# Editing a nanobody against ribosomal protein bS16

The target was bS16, a protein of the small ribosomal subunit, from Pseudomonas syringae pv. syringae. The binding site lay mainly on two helices and the loop between them, a surface that mixed hydrophobic side chains with charged and polar ones.

Target sequence: MLTIRLALGGSKKRPFYHLTVTDSRNARDGSHKEQVGFFNPVARGQEIRLSVNEERVNYWLSVGAQTSERVAQLLKEHNKTKAAA

Starting nanobody: EVQLVESGGGLVQPGGSLRLSCAASGRTSSIIYEAWYRQAPGKGRELVAGILLGTSTLYADSVKGRFTISRDNAKNTLYLQMNSLRPEDTAVYYCVAFVVDDDSDDSFSAKQYTYWGQGTLVTVSS

The predicted pose of the binder on its target:
């Protein structure tokens, strides 16, 4: 099953996550397909908190990928920010 | 909790045009992704076009330049404008929505659900 999930990046002092498409069903070593965005929970100042590559997310959802609960909420948050703008 | 109702299918000659509509009702503010799929007789469902967050569009290669997906946010209605129709476009067309259901205040408990419409038949023949 293809899943869009958060993958840890950055450091313990500055946690940073990638929105990563993985295949969690079939192989441990073949799971990482593409990074389609990032989430910086400690963003400050002019730093971007949430970035979504919408074209690539569109593609993966269209071929049946699911989102983790965390990514699902981040996409909803992203959508609300766009609608309010 | 989202209901999808397709309309606009019918019989059309090759080279003609149709516009499909998919009216959404229920908790539509939680829709993050919408798409049109189609299923020709004896074949599996295939993606036709998708739209993410109401703006980012993607098309199957077979329909690029002929079909346009769009969304009217005020009416909660998804459209598929089909131009230059070919007999190969004959299929039942389905509307799909991905919805993030957040019945709680905790943003990390949201769940994604997929809803399908009933389908609308498009027949392209001379």
């Amino acid at each position: 099953m293809l899943t869009i999930r958060l993958a840890l990046g950055g450091s313990k002092k500055r946690p940073f996550y990638h929105l990563t498409v993985t295949d969690s069903r079939n192989a441990r070593d073949g799971s990482h397909k593409e990074q389609v965005g990032f989430f910086n929970p400690v963003a400050r100042g002019q730093e971007i908190r949430l970035s979504v590559n919408e074209e690539r997310v569109n593609y993966w959802l269209s071929v049946g990928a699911q989102t983790s609960e965390r990514v699902a909420q981040l996409l909803k948050e992203h959508n609300k920010t766009k609608a309010a703008a | 909790e989202v209901q999808l109702v397709e309309s606009g299918g019918g019989l059309v000659q090759p080279g003609g045009s149709l516009r499909l509509s998919c009216a959404a009702s229920g908790r539509t503010s939680s829709i993050i992704y919408e798409a049109w799929y189609r299923q020709a007789p004896g074949k599996g469902r295939e993606l036709v076009a998708g739209i993410l967050l109401g703006t980012s569009t993607l098309y199957a290669d077979s329909v690029k330049g002929r079909f346009t997906i769009s969304r009217d946010n005020a009416k909660n209605t998804l459209y598929l404008q089909m131009n230059s129709l070919r007999p190969e476009d004959t299929a039942v067309y389905y509307c799909v929505a991905f919805v993030v259901d957040d019945d709680s205040d905790d943003s990390f408990s949201a769940k994604q659900y997929t809803y399908w419409g009933q389908g609308t038949l498009v027949t392209v023949s001379s």

All structures and outcomes here came from computation, and no affinity was measured. Residues are numbered sequentially along each chain, without an antibody numbering scheme.

In the starting model, the nanobody's binding loops CDR1 and CDR2 met both target helices, around E54 to S62 and L75 to K82. CDR3 reached target L61 and the stretch from T67 to K76, while framework residues Y37 and L47 met target S62. In each round, a script edited the template, meaning the best design so far.

## Round 1: L52V and L53R

Binder L52 rested against target E54, V57 and N58, and its neighbour L53 against target E54, H78, N79 and K82. In the computational screen, L52V with L53R was predicted to weaken binding. No reliable pose emerged, and the edits were dropped. Valine may have reached less far, or arginine may have been repelled by target K82.

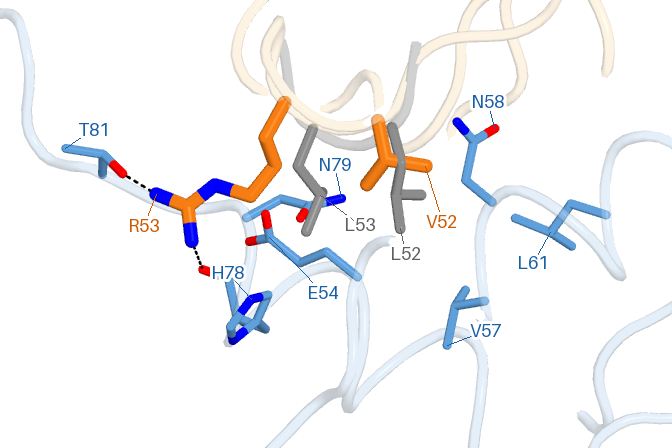
Binder edits L52V and L53R near target E54, V57, N58, H78 and N79, with old side chains gray, new ones orange and target residues blue. In every panel, a dashed line is a polar contact in that particular model; a bond that most other predictions lack is treated as absent in the text.

## Round 2: G54D and S107P

Neither G54 nor S107 of the binder had a steady target contact. With G54D and S107P, predicted engagement likely faded, so the template stayed. The variant could not be placed with confidence. Both edits restricted backbone freedom, which might have altered the loops, but neither was tested alone.

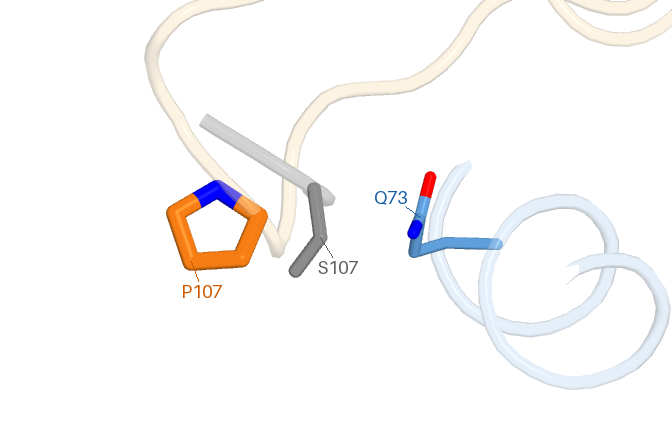
Binder edit S107P beside target Q73.

## Round 3: G50P and T57I

Binder G50 and T57 each only grazed target N58. Modelled with the target, the G50P and T57I variant was seemingly a weaker binder and was set aside. Its placement was uncertain. Proline, which lacks a backbone amide hydrogen, may have disturbed the start of CDR2.

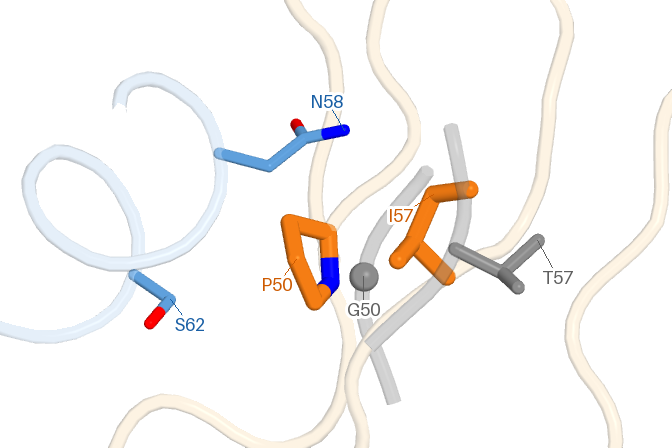
Binder edits G50P and T57I with target N58 and S62.

## Round 4: T57M

T57M alone changed the binder threonine that brushed target N58. It was predicted to leave binding about unchanged and was not kept. Methionine made equally faint contact, although binder L58 now also leaned on target N58. Position 57 appeared to be peripheral.

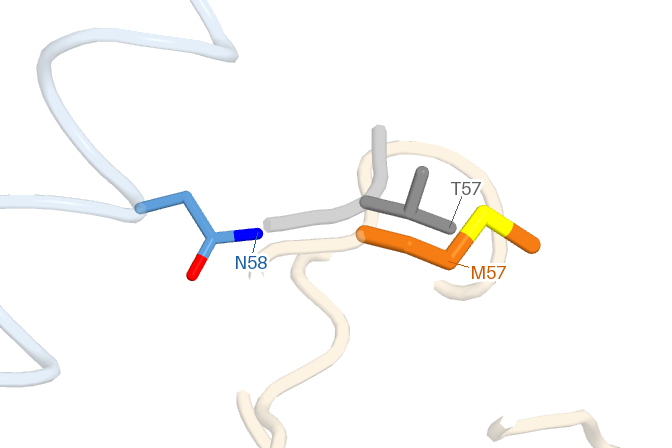
Binder edit T57M beside target N58.

## Round 5: S56R and F98L

Binder S56 touched target E54 and made a backbone hydrogen bond to N58, while binder F98 lay against target L61. With S56R and F98L, modelled engagement likely remained steady, and the template stood.

Arginine kept serine's contacts, reached target E55 and formed a salt bridge with E54. Leucine still met target L61. A surface salt bridge competes with water, which may explain why it brought no evident gain.

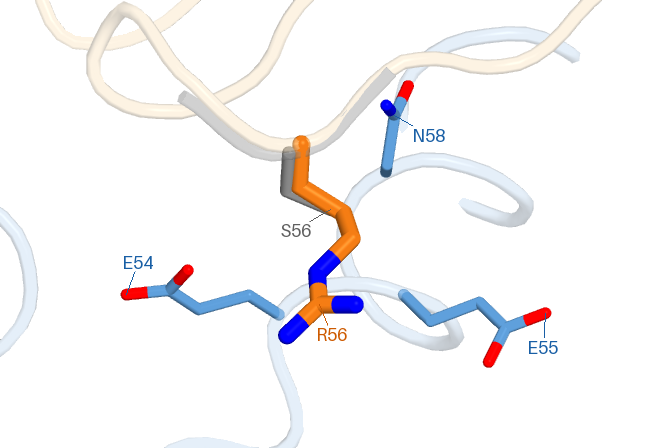
Binder edit S56R with target E54, E55 and N58.

## Round 6: I31H and K111H

The backbone of binder I31 hydrogen-bonded to target N79, and binder K111 skimmed target E69. In the modelled complex, the I31H and K111H variant seemed no different as a binder and was not adopted. H31 lost the hydrogen bond, while H111 gained one to target E69 and nestled against it. The two effects may have cancelled.

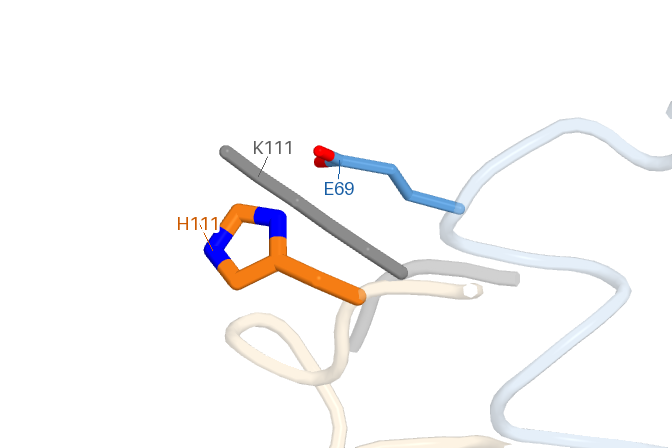
Binder edit K111H beside target E69.

## Round 7: S107P and Q112E

Binder S107 had no stable partner, whereas Q112 hydrogen-bonded to target T67. Together, S107P and Q112E were predicted to weaken binding, leaving the template in place. There was no trustworthy pose to inspect. One possibility was that the new glutamate sat unfavorably close to target E69.

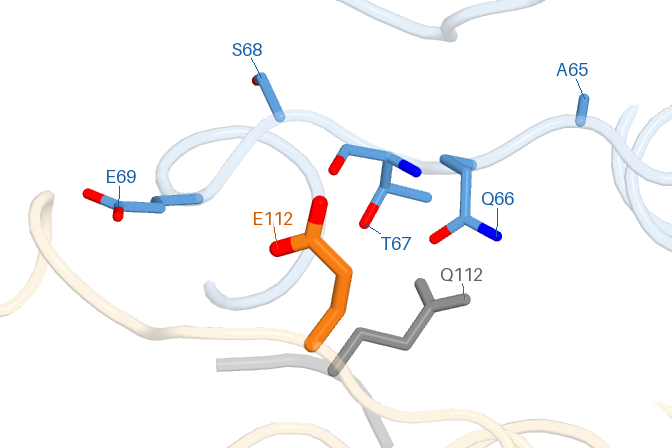
Binder edit Q112E with target Q66, T67 and E69.

## Round 8: L53F and S56T

Binder L53 sat among target E54, H78, N79 and K82, and binder S56 met target E54 and N58. With L53F and S56T, predicted engagement likely intensified, and this variant became the template.

F53 kept leucine's partners and also reached target L75. T56 retained the backbone bond to target N58, adding a hydrogen bond to E54 and contact with E55. Elsewhere, binder L58 met target N58, and binder Q112 hydrogen-bonded to target Q66. The larger ring plausibly filled the space between the helices better, while threonine offered a methyl group as well as a hydroxyl. The credit belonged to the pair.

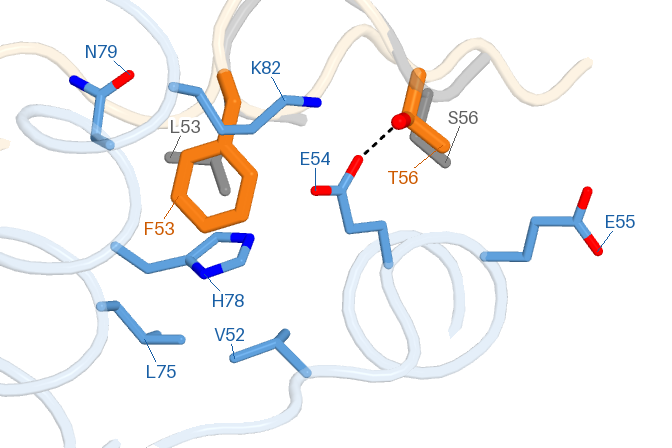
Binder edits L53F and S56T with target E54, E55, L75, H78, N79 and K82.

## Round 9: I51P and A110V

In the new template, binder I51 scarcely reached target N58, and binder A110 fitted against target A72 and Q73. Once modelled, the I51P and A110V variant seemed a far weaker binder and was discarded. It had no dependable pose. Proline could have distorted the backbone leading into binder L52 and F53, though a cost from valine could not be excluded.

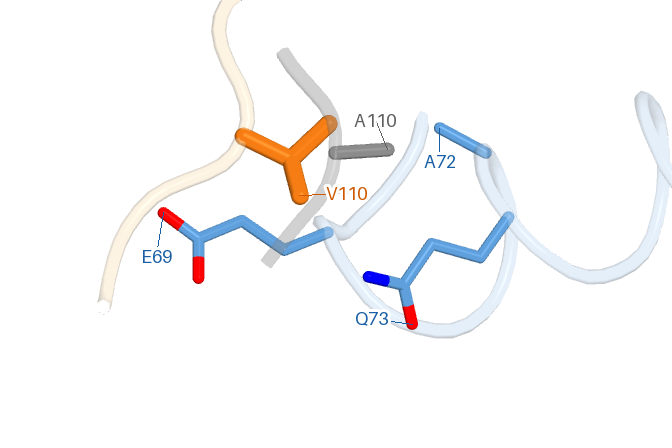
Binder edit A110V with target E69, A72 and Q73.

## Round 10: V100S

Binder V100 lay against target A72 and K76. In the screen, V100S alone was predicted to weaken binding, so valine stayed. The new contacts could not be established. The small, polar serine probably made a poor substitute against the alanine methyl group and the hydrocarbon part of the lysine.

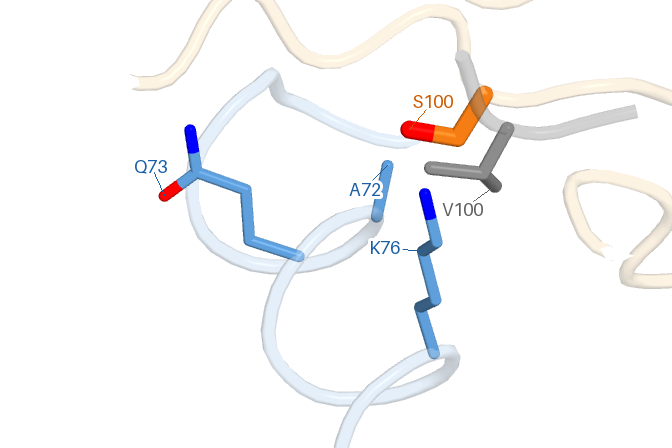
Binder edit V100S with target A72, Q73 and K76.

## Round 11: F53L and L58D

Binder F53 bridged target E54 and the helix from L75 to K82, while binder L58 covered target N58 and Y59. With F53L and L58D, computed engagement likely faded sharply, and both edits were rejected. The model gave no convincing arrangement. Losing the ring and placing a charge against target Y59 could each have contributed.

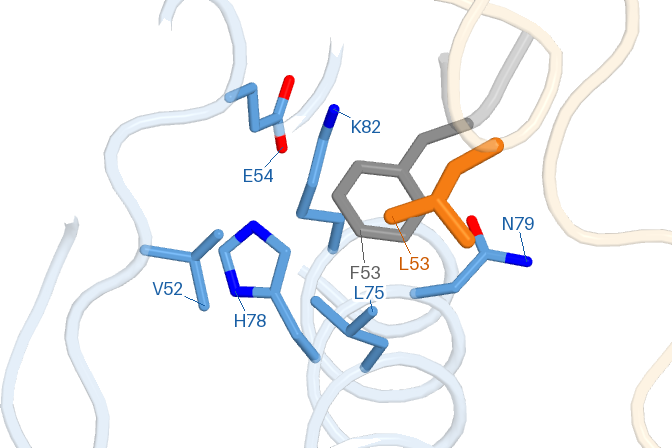
Binder edit F53L with target E54, L75, H78, N79 and K82.

## Round 12: F108L

Binder F108 contacted target F39, R70 and L74 in this template. The modelled F108L variant seemed to bind about as well and was not carried forward. Leucine only brushed target E69, R70 and Q73, and binder Q112 lost its bond to target Q66. Apparently the ring's contacts added little.

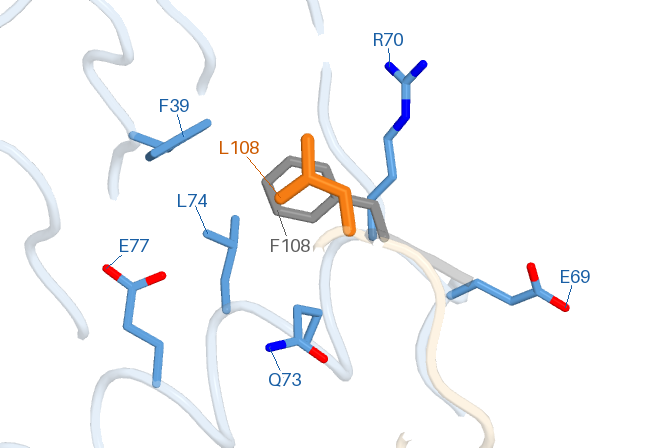
Binder edit F108L with target F39, E69, R70, Q73 and L74.

## Round 13: L52Y and F53Y

Binder L52 pressed on target E54, V57 and N58, and binder F53 on target E54, L75, H78, N79 and K82. L52Y with F53Y was predicted to weaken binding greatly, and the template held. No clear pose was found. Tyrosine may have been too bulky at position 52, or its hydroxyl poorly accommodated at 53.

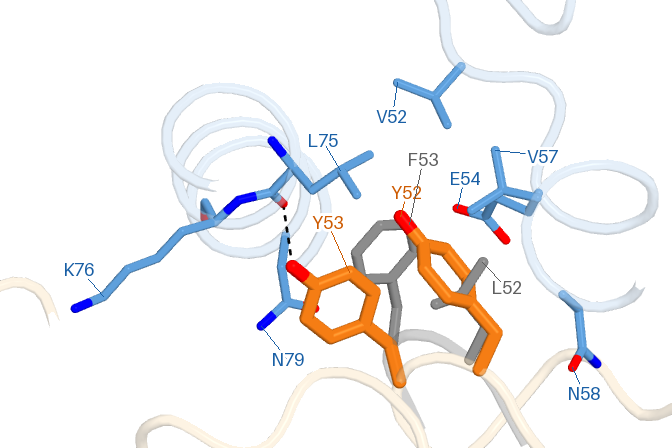
Binder edits L52Y and F53Y with target E54, V57, N58, L75 and N79.

## Round 14: I32N and F108Y

Binder I32 touched target L75 and N79, and binder F108 touched target F39, R70 and L74. With I32N and F108Y, modelled engagement likely faded, and neither edit was kept.

N32 hydrogen-bonded to target N79 but left L75, and Y108 only skimmed target E69 and Q73. Binder F53 also lost target K82, and binder Q112 its bond to target Q66. Since position 108 had tolerated a similar loss of contacts in round 12, removing the hydrophobic isoleucine was the likelier cause, though unproven.

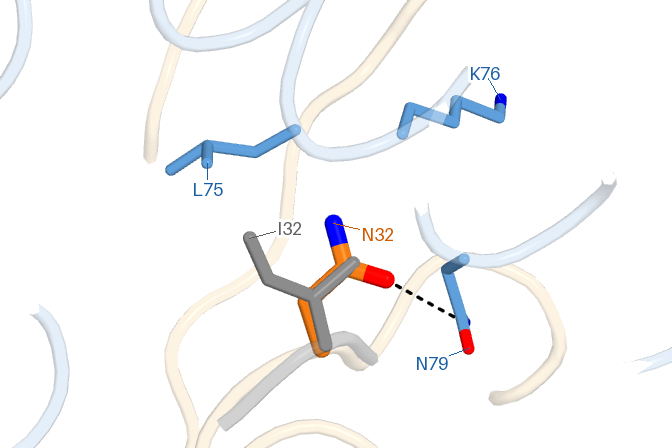
Binder edit I32N with target L75, K76 and N79.

## Round 15: T57N and A110I

Binder T57 lightly touched target N58, and binder A110 sat on target A72 and Q73. In the model, the T57N and A110I variant seemed neither stronger nor weaker, so the template remained. N57 stayed marginal. I110 kept target Q73 but traded A72 for E69, to which its backbone hydrogen-bonded. Binder Q112 gained target A72 and lost its bond to Q66. This region seemed able to rearrange around a larger side chain.

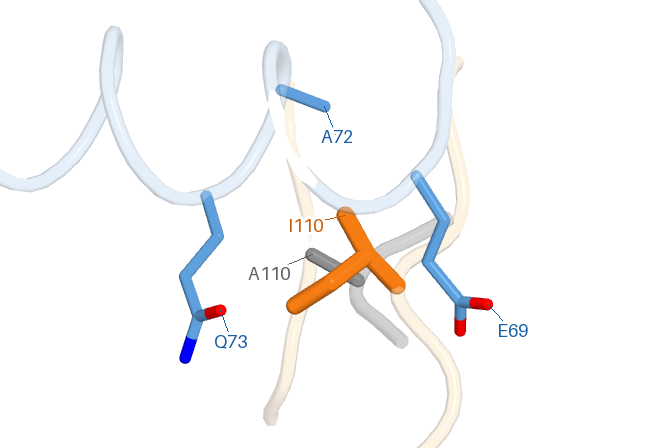
Binder edit A110I with target E69, A72 and Q73.

## Round 16: F98I and S107P

Binder F98 rested on target L61 and T67, while binder S107 grazed target Q73. F98I with S107P was predicted to strengthen binding, and both joined the template.

I98 retained only target L61, and P107 had no lasting contact. Binder I31 regained its backbone bond to target N79, while binder Q112 lost its bond to target Q66. These contacts did not explain the gain. The edits may have steadied CDR3, although S107P had also appeared in two pairs predicted to bind more weakly.

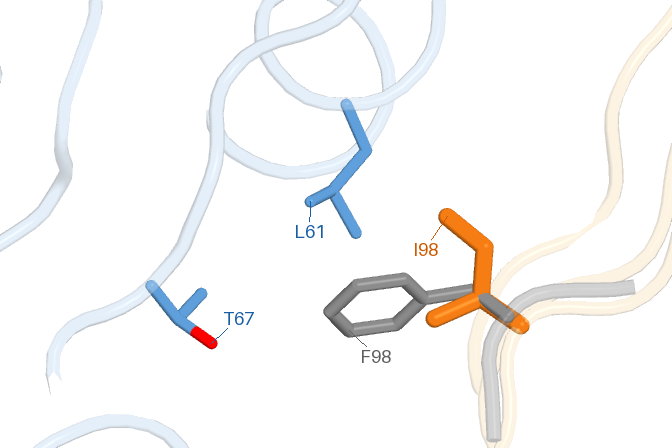
Binder edit F98I with target L61 and T67.

## Round 17: F53L and T56S

F53L and T56S restored two starting residues. Binder F53 had spanned target E54, L75, H78, N79 and K82, and binder T56 had engaged target E54, E55 and N58. Modelled in complex, the variant was seemingly a far weaker binder and was dropped.

L53 held only target N79, and S56 lost the hydrogen bond to target E54 and the contact with E55. This supported the reading of round 8, again without separating the two positions.

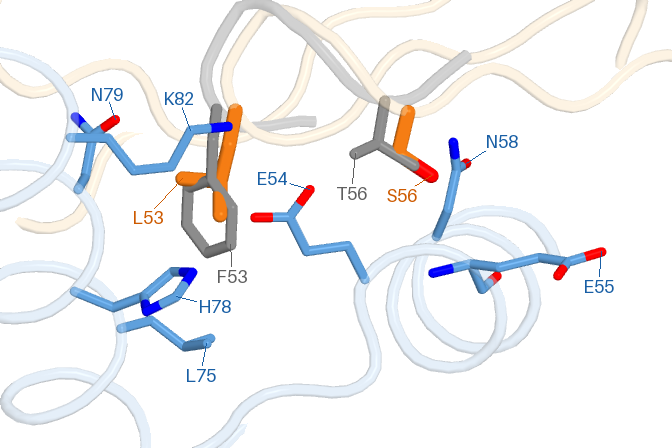
Binder edits F53L and T56S with target E54, E55, N58, L75, H78, N79 and K82.

## Round 18: Y33W

Binder Y33 hydrogen-bonded to target N58 and lay across N58, L61 and S62. With Y33W, predicted engagement likely intensified, and the variant became the template. Tryptophan kept a hydrogen bond to target N58 and still covered L61 and S62. The gain belonged to this single edit, yet no new partner explained it. The broader ring may have fitted the same patch more closely.

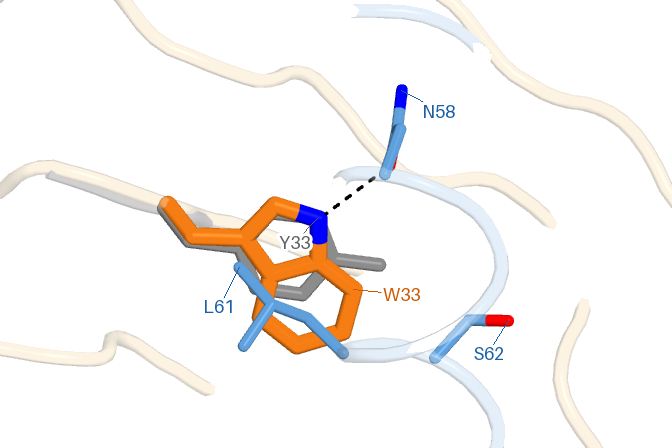
Binder edit Y33W with target N58, L61 and S62.

## Round 19: W33Y and Q112E

Binder W33 engaged target N58, L61 and S62, while binder Q112 touched target Q66 and hydrogen-bonded to the backbone and side chain of T67. W33Y with Q112E was predicted to weaken binding, and the template was retained.

Y33 lay on the same patch without the hydrogen bond, and E112 kept its bonds to target T67 but lost Q66. Given round 18, removing tryptophan probably contributed, while the glutamate's share remained unclear.

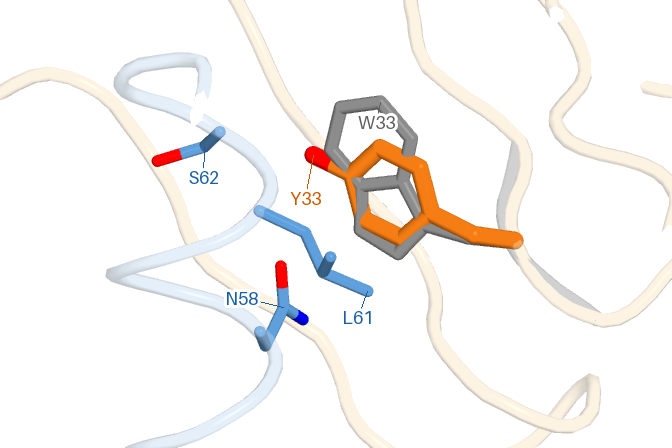
Binder edit W33Y with target N58, L61 and S62.

## The design carrying Y33W, L53F, S56T, F98I and S107P

The best design was the template from round 18. It was predicted to bind far better than the starting nanobody, although confidence in its modelled interface was only moderate.

Final sequence: EVQLVESGGGLVQPGGSLRLSCAASGRTSSIIWEAWYRQAPGKGRELVAGILFGTTTLYADSVKGRFTISRDNAKNTLYLQMNSLRPEDTAVYYCVAIVVDDDSDDPFSAKQYTYWGQGTLVTVSS

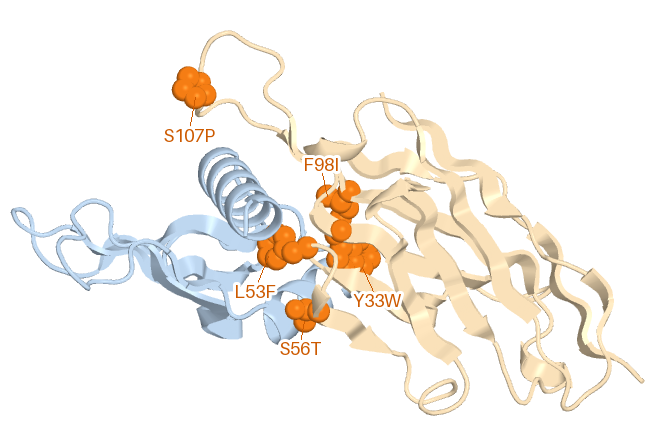
The whole final complex, with the target pale blue, the binder pale orange and side chains that differ from the start as orange spheres.

## What this target wanted from a binder

The predictions favored hydrophobic side chains against both helices, with hydrogen bonds around them. In CDR2, this meant phenylalanine at 53, spanning from target E54 to L75, H78, N79 and K82, paired with threonine at 56 beside target E54 and E55. Leucines at 52 and 58 covered the surface around target N58. In CDR1, tryptophan was preferred to tyrosine at 33, over target L61 and S62, and isoleucine at 32 probably helped by reaching target L75.

In CDR3, the models favored valine over serine at 100, against target A72 and K76, and isoleucine at 98 together with proline at 107. Glutamine at 112 supplied hydrogen bonds to target T67. Binder positions 57, 108 and 110 tolerated some substitutions without benefit.

The predictions argued against polar or charged replacements at binder positions 32, 53, 58 and 100, prolines at 50 or 51, tyrosines at both 52 and 53, and glutamate at 112. Of these, only the edit at 100 was tested alone, so the other warnings were less certain. An added salt bridge or hydrogen bond was no guarantee of stronger predicted binding.